The site on the Stage 0 sporulation protein A homolog posed a problem of mixed chemistry. Aromatic and aliphatic side chains lay exposed along a helix among many arginines and a few glutamates, with a stretch of strand and loop alongside. A binder had to cover this surface while accommodating its charges.

Target sequence: MRILLVEDELRMAQALCELLRQEKDEVDHFADGLEGLEAIETGIYDVVILDVMLPHMNGFEIVKRARQKGIHTPVLMLTAKGEVDDKVMGLDCGADDYLTKPFATKELLARIRALTRRQTGDIDGLLHFGDITLNTHTLTLSCNENSVKLSEKEFHILEYLIANQGQILTREQLALKIWGYDSEAEYNNVEVYISFTRRKLRFVNAKTEIKAIRGIGYELRDENV

The starting design was a helical minibinder of 91 residues: MEKYIDEFYGYDLTDEEAKELFKEAAASINKAPADDDELREFQAEWANAFIEKFGLDRETIRELFAKNIKFSDEQLEDFENQLDVFFAYLQ

The predicted pose of the binder on its target:
């Protein structure tokens, strides 16, 4: 999973990043509310862990603005005592769950897993779209009786496209998902990796294809639809 | 839009027949390019197709594309960088 952490207390943020990376997750961290909002708006994250009290924009406002822009990424709010009571009584900001500080590591992980299980709906680690199956444990693409191993980047492209089926993903979204925020120099590479991913789809004789939508981005299409 | 690349994969073309098909596809992109992103996507797909089927090296692909695609100076530099990434990934 790719996780966004927006937390201004740097020692906590570092500890949380280490914890989540031990769980084999990719984590991007921002200490600023406005940067956090910009990151959420990319649409590349599977879950957002969001502190309420942040510089420049508080967490409740961030979620509200993200929802107004149609971004429905699961959000787990990190709250201090009192902050939850005030917001629950007065406003529904659109967050999916709350966790009061201080919290147990196991509690955090359990809430993240609960929020993300609905995103895939796939308990056995298999993702399905059209005539293809993606095994998230083995990084294997299958179509009927054919299969092929994917590179990590090819896997993440297909995983991201499947998770967002019916949406057109921009090349900026793909670049950020694959390489993160430090990848601006890698911008020219999206088309190369899309091409290699299409090569794998052809190898397994899939009718499912990655379509380039002129002036917009890419989407996964089932040819039968 | 991409009927040329479908024809490339759908037939057992010789090197010269594939190059003629690419020339037709490049002529189409030269007449009505949508933007630099569409051009980059076109370049990547066709470069991969030639490498996959014929094993062309970097300089052969560069010459073939430069001969047939109307690049601006910036677009040509971008293509050169794309080829470097392409061949680094294949290693």
């Amino acid at each position: 999973m790719r996780i966004l952490l927006v937390e201004d207390e740097l020692r906590m943020a570092q500890a949380l990043c280490e914890l989540l990376r031990q769980e084999k997750d990719e984590v991007d961290h921002f200490a600023d509310g406005l940067e956090g909002l910009e990151a959420i708006e990319t649409g590349i994250y599977d879950v957002v862990i969001l502190d309420v009290m942040l510089p420049h924009m508080n967490g409740f406002e961030i979620v509200k603005r993200a929802r107004q822009k149609g971004i429905h990424t699961p959000v787990l709010m990190l709250t201090a005592k009192g902050e939850v009571d005030d917001k629950v009584m007065g406003l529904d900001c659109g967050a999916d769950d709350y966790l009061t500080k201080p919290f147990a590591t196991k509690e955090l992980l359990a809430r993240i897993r609960a929020l993300t299980r609905r995103q895939t709906g796939d308990i056995d680690g298999l993702l399905h779209f059209g005539d293809i199956t993606l095994n998230t444990h083995t990084l294997t693409l299958s179509c009927n009786e054919n299969s092929v191993k994917l590179s990590e980047k090819e896997f993440h492209i297909l995983e991201y496209l499947i998770a967002n089926q019916g949406q057109i993903l921009t090349r900026e979204q793909l670049a950020l998902k694959i390489w993160g925020y430090d990848s601006e120099a890698e911008y020219n590479n999206v088309e190369v990796y899309i091409s290699f991913t299409r090569r794998k789809l052809r190898f397994v004789n899939a009718k499912t294809e990655i379509k380039a939508i002129r002036g917009i981005g890419y989407e996964l299409r089932d040819e039968n639809v | 839009m991409e009927k040329y690349i479908d024809e490339f994969y759908g037939y057992d073309l010789t090197d010269e027949e594939a190059k003629e098909l690419f020339k037709e596809a490049a002529a189409s992109i030269n007449k009505a390019p949508a933007d630099d992103d569409e051009l980059r996507e076109f370049q990547a797909e066709w470069a991969n197709a030639f490498i996959e089927k014929f094993g062309l090296d970097r300089e052969t692909i560069r010459e073939l594309f430069a001969k047939n695609i109307k690049f601006s100076d910036e677009q040509l530099e971008d293509f050169e960088n794309q080829l470097d990434v392409f061949f680094a990934y294949l290693q």

All structures here were computed, and every statement about binding is a prediction drawn from a modeled interface, with nothing measured.

Step 1. In the Asp37Met + Glu41Asp + Ala66Leu variant, predicted recognition of the target was better. Binder Asp37 had formed a salt bridge with target Arg171 but sat near the like charge of Glu191. Methionine instead packed against target Ala212, Gly217 and Tyr218. The shorter Asp41 kept the salt bridge to target Arg198 and added a hydrogen bond to Tyr218, while position 66 stayed off the interface. This step could not divide the credit, and all three replacements were carried forward.

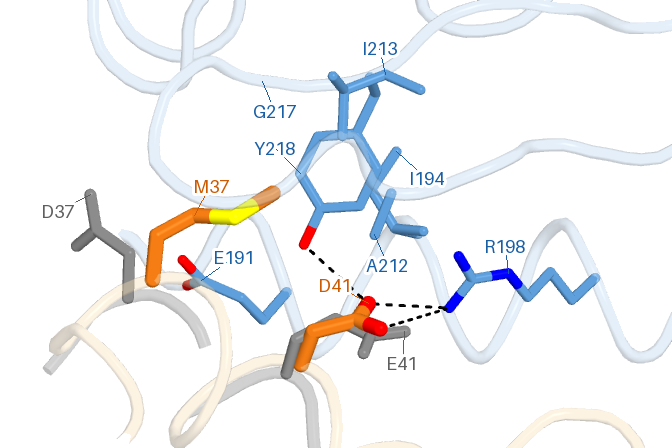
Glu41Asp and Asp37Met near target Glu191, Arg198, Ala212 and Tyr218, with old side chains gray, new ones orange and target residues blue. Dashes in these pictures mark polar contacts in a single prediction; the text follows the consensus of the predictions, so the two can differ.

Step 2. Introducing Phe86Ile into the binder increased its predicted affinity for the target. In binder helix 5, both the old and new side chains packed against target Val192 and Phe196. The smaller, branched residue may have fitted more comfortably, though the contacts did not show why. The replacement was kept.

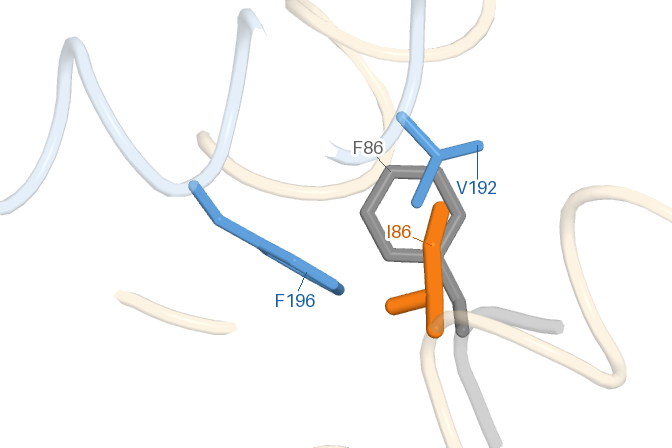
Phe86Ile beside target Val192 and Phe196.

Step 3. The binder with Asn48Leu was a stronger predicted hit than the running best. Asparagine, in binder helix 3, had hydrogen-bonded to target Ser195 and touched Phe196. Leucine gave up that bond and packed against Ser195, Phe196 and Arg199, while binder Val85 gained contact with target Tyr193 and Phe196. Nonpolar cover probably suited this aromatic patch better than an amide did. This variant became the running best.

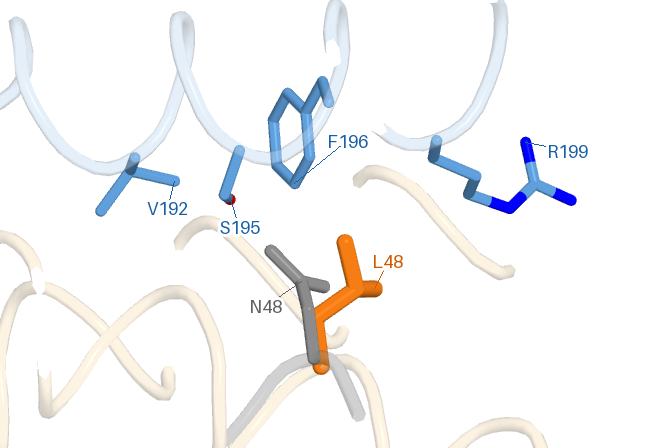
Asn48Leu among target Val192, Ser195, Phe196 and Arg199.

Step 4. The binder bearing Glu7Lys was predicted to engage the target about as tightly as the running best did. Neither side chain at this helix 1 position made steady contact with the target. A salt bridge appeared between binder Lys3 and target Glu209 without evident benefit, and the replacement was not kept.

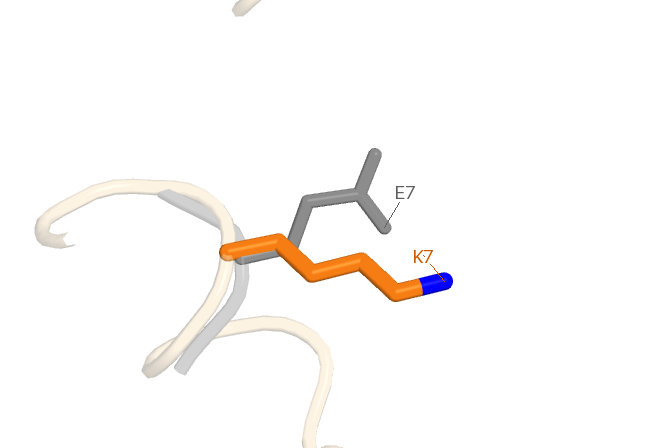
Glu7Lys, with no target residue close enough to be drawn.

Step 5. In the Gly10Tyr + Leu56Phe + Glu63Ala variant, predicted recognition was poorer. None of these positions steadily touched the target before or after, so direct contacts offered no explanation. Some packing by binder Met37, Val85 and Tyr89 disappeared, perhaps through a shift in the helices. The set was discarded.

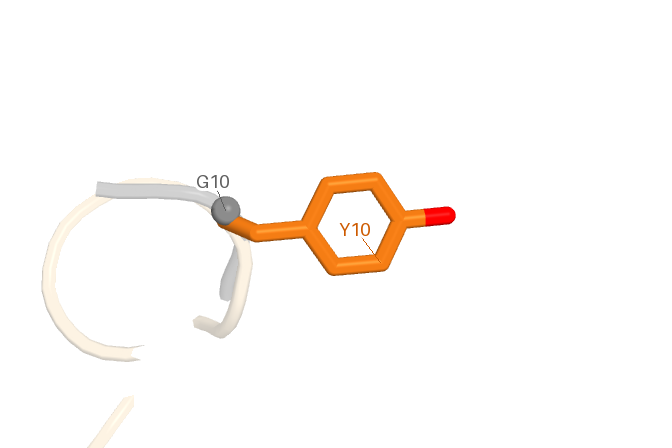
Gly10Tyr, with no target residue within drawing range.

Step 6. Introducing Leu48Gln decreased the predicted affinity. Glutamine touched the same target residues as leucine and added hydrogen bonding to Ser195, but binder Tyr89 lost its hydrogen bond to target Arg199. Both amides tried here had now ranked below leucine, suggesting that bonding to the serine did not repay the cost of burying a polar group beside Phe196. Leucine stayed.

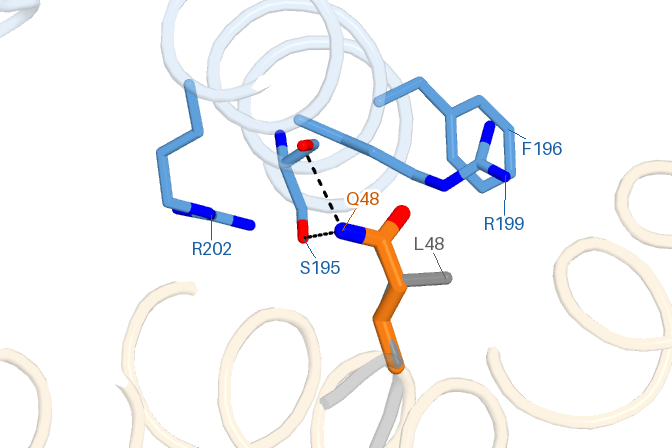
Leu48Gln beside target Ser195, Phe196, Arg199 and Arg202.

Step 7. The binder with Ala32Ser was predicted to be a hit comparable to the running best. This loop alanine had no steady target contact, and serine only grazed target Arg214, apparently too lightly to matter. Alanine was retained.

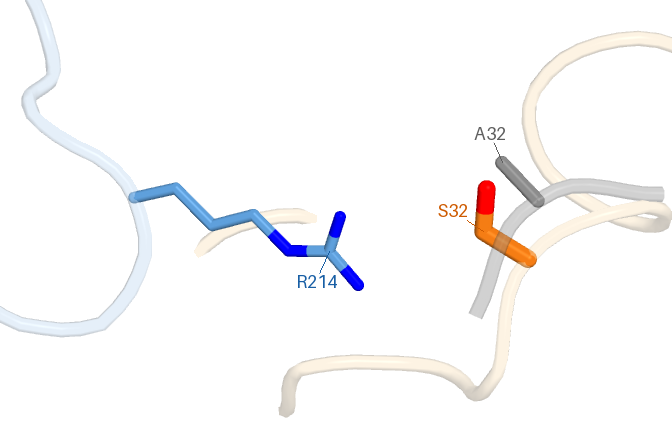
Ala32Ser near target Arg214.

Step 8. The binder bearing Met37Asp was predicted to engage the target far less tightly than the running best did. The reversion restored the salt bridge to target Arg171, but it put a negative charge back near Glu191 and lost methionine's packing on Glu191, Gly217 and Tyr218. By isolating one replacement from step 1, it showed that methionine mattered in its own right, and methionine stayed.

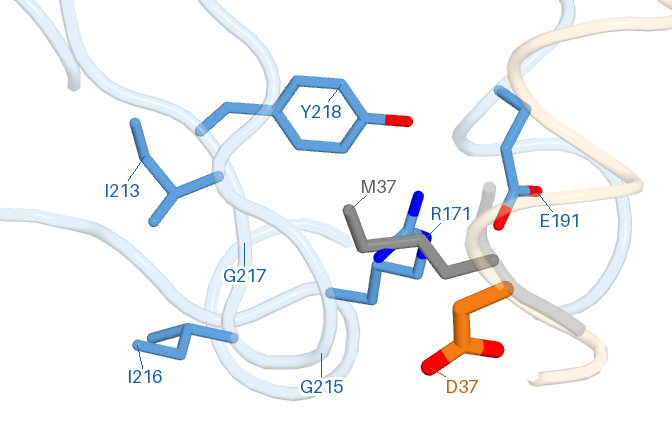
Met37Asp among target Arg171, Glu191, Gly217 and Tyr218.

Step 9. In the Tyr89His variant, predicted recognition was poorer. Tyrosine, near the end of binder helix 5, had packed against target Phe196 and Arg199 and hydrogen-bonded to Glu154 and Arg199. Histidine kept only the Phe196 contact, probably because it was too short to reach the polar partners. It was not adopted.

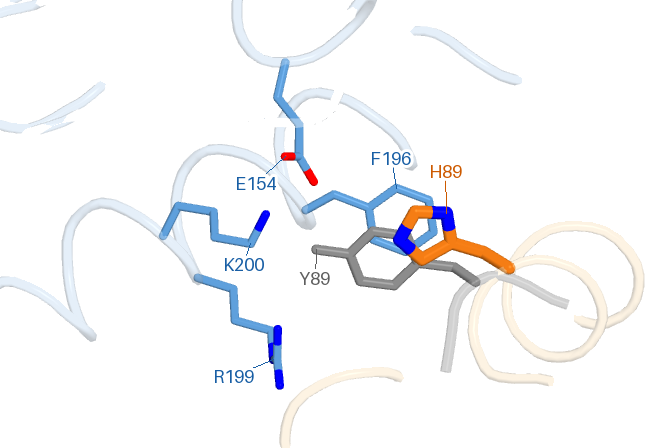
Tyr89His near target Glu154, Phe196, Arg199 and Lys200.

Step 10. Introducing Glu2Ser + Lys19Arg + Glu45Asp left the predicted affinity about unchanged. Ser2 lost the salt bridge to target Lys211, and position 19 remained off the interface. Asp45 kept the salt bridge to target Arg198, lost the one to Arg202 and hydrogen-bonded to Ser195. Gains and losses may have cancelled, and the running best stood.

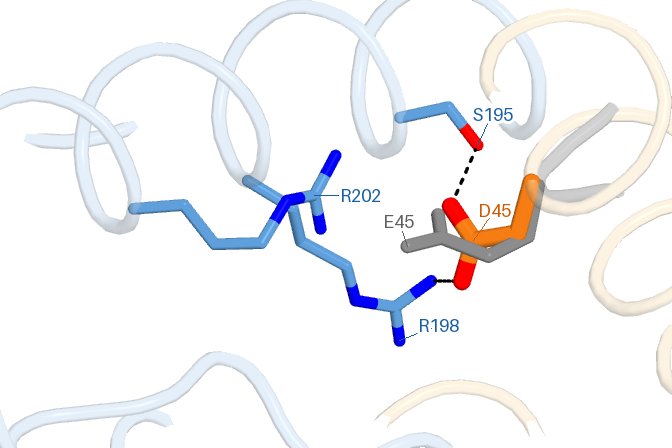
Glu45Asp beside target Ser195, Arg198 and Arg202.

Step 11. The binder with Met37Asn was a weaker predicted hit than the running best. Asparagine hydrogen-bonded to target Arg171 but missed Gly217 and Tyr218, and binder Asp35 lost its bond to the backbone of target Gly215. The penalty was smaller than with aspartate, which suggested that both the missing packing and the charge near Glu191 had hurt in step 8. Methionine remained.

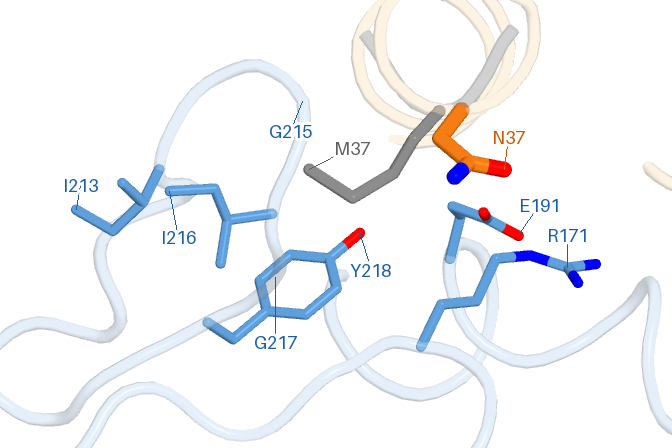
Met37Asn among target Arg171, Glu191, Gly217 and Tyr218.

Step 12. The binder bearing Asp35Glu + Glu45Met + Leu90Ala was predicted to engage the target far less tightly than the running best did. Glu35 touched target Gly215 without aspartate's hydrogen bond. Met45 lost the salt bridges to target Arg198 and Arg202, and Ala90 lost a marginal contact with Arg199. Removing an acid from between arginines was a plausible cause, but it was not tested alone. None of these was kept.

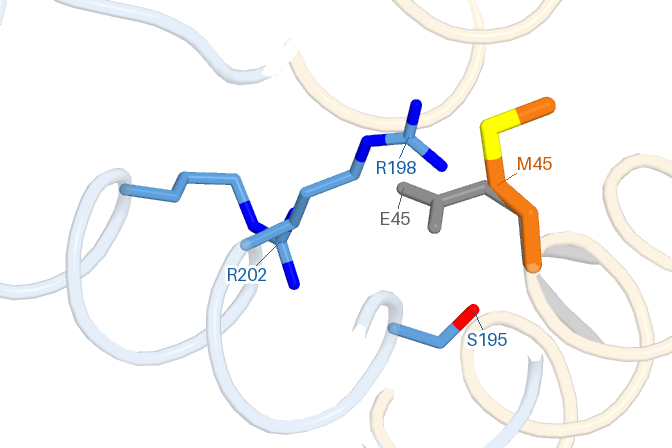
Glu45Met beside target Ser195, Arg198 and Arg202.

Step 13. In the Asp41Val variant, predicted recognition was poorer. Valine still packed against target Tyr218, but it could neither hydrogen-bond to it nor pair with Arg198. This helix 3 position appeared to need its carboxylate, and aspartate was retained.

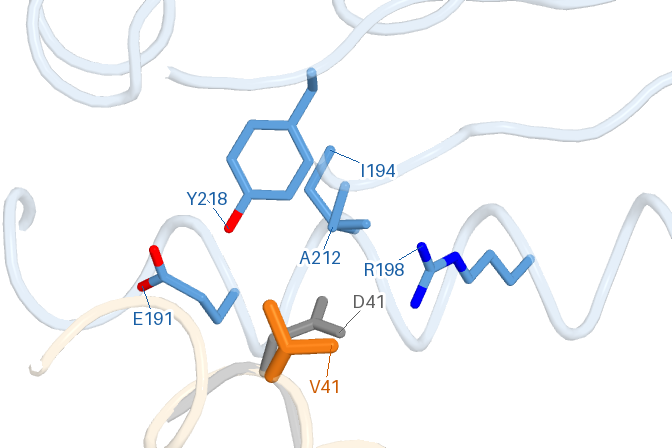
Asp41Val near target Ile194, Arg198, Ala212 and Tyr218.

Step 14. Introducing Pro33Gln + Glu45Lys + Tyr89Gly decreased the predicted affinity by a large margin. Gln33 preserved the backbone hydrogen bond to target Arg214. Lys45 replaced the salt bridges with a positive charge near target Arg198 and Arg202, and Gly89 lost the tyrosine's hydrogen bonds and nearly all its packing. Either change could have been costly, and the set was dropped.

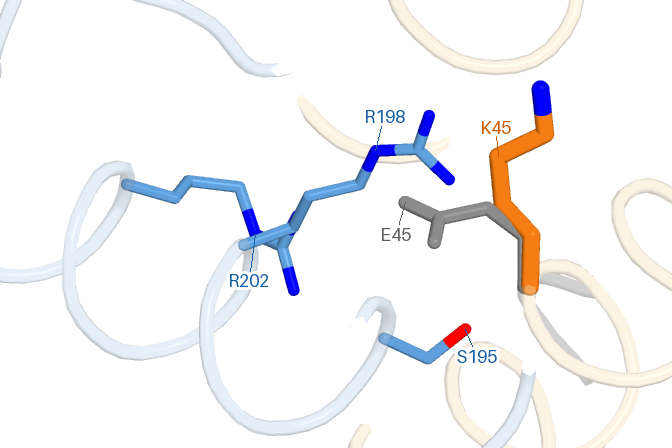
Glu45Lys beside target Ser195, Arg198 and Arg202.

Step 15. The binder with Glu38Asp was predicted to be a hit comparable to the running best. Both acids formed a salt bridge with Arg214 in the target's loop. Aspartate added a hydrogen bond to the Gly215 backbone, but binder Pro33 and Asp35 lost their bonds to that loop, in what looked like an even trade. Glutamate stayed.

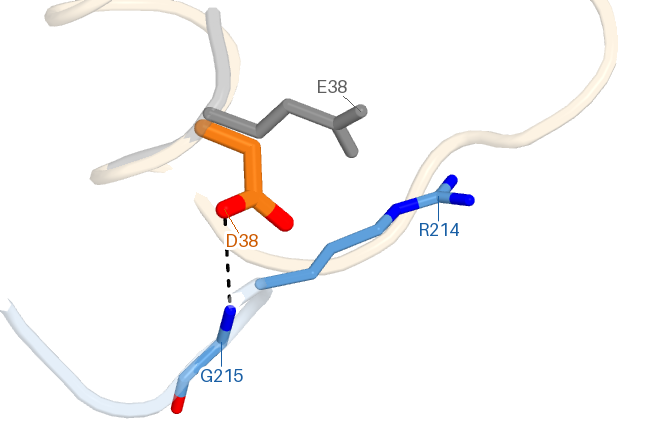
Glu38Asp beside target Arg214 and Gly215.

Step 16. The binder bearing Pro33Asp + Gln82Asp + Tyr89Trp was predicted to engage the target less tightly than the running best did. Asp33 kept the backbone bond to target Arg214, and Asp82 still touched Val192 while adding a hydrogen bond to Asn189. Trp89 packed against target Phe196 and Arg199 but lacked tyrosine's hydrogen bonds, a possible cause that this combination could not isolate. The running best was unchanged.

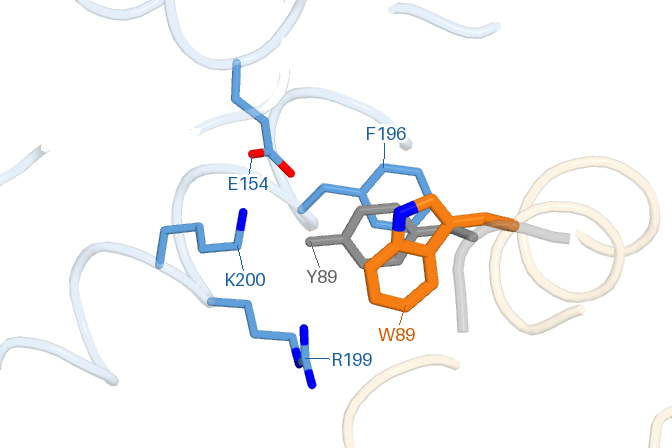
Tyr89Trp near target Glu154, Phe196, Arg199 and Lys200.

Step 17. In the Tyr89Phe variant, predicted recognition was poorer. Removing only the hydroxyl preserved packing on target Phe196 but ended the interactions with Glu154 and Arg199. Every substitute at position 89 had lost those hydrogen bonds, so the hydroxyl probably contributed something a ring alone could not. Tyrosine was kept.

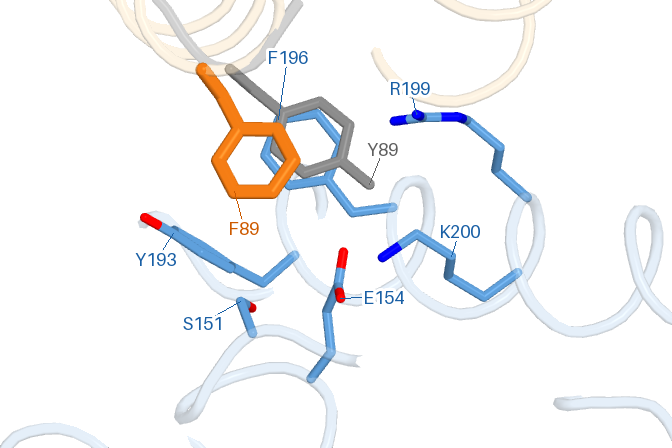
Tyr89Phe near target Glu154, Tyr193, Phe196 and Arg199.

The best design overall was the one reached in step 3, carrying Asp37Met + Glu41Asp + Asn48Leu + Ala66Leu + Phe86Ile. It was predicted to bind far better than the starting design, and its interface was modeled with confidence.

Final sequence: MEKYIDEFYGYDLTDEEAKELFKEAAASINKAPADDMELRDFQAEWALAFIEKFGLDRETIRELFLKNIKFSDEQLEDFENQLDVIFAYLQ

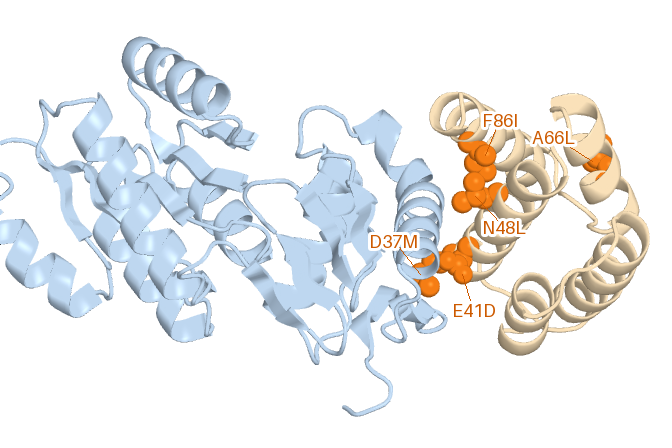
The whole final complex, with the target pale blue, the binder pale orange and the side chains that differ from the start as orange spheres.

The predictions favored a nonpolar core bordered by well-placed polar groups, supplied mainly by binder helices 3 and 5. Binder Leu48, Val85 and Ile86 covered the patch around target Phe196, with leucine preferred to amides at 48 and isoleucine to phenylalanine at 86. Position 37 did best with a long, uncharged side chain reaching target Gly217 and Tyr218, and position 89 with a tyrosine bonding to target Glu154 and Arg199. An acid suited position 41, facing target Arg198. Acids probably also suited positions 38 and 45, facing target Arg214 and Arg198, where either length seemed tolerated, though the evidence at 45 came only from combined replacements. The predictions argued against a negative charge at 37 beside target Glu191, against removing the acid at 41 or the hydroxyl at 89, and against trading nonpolar packing at 37 or 48 for a hydrogen bond.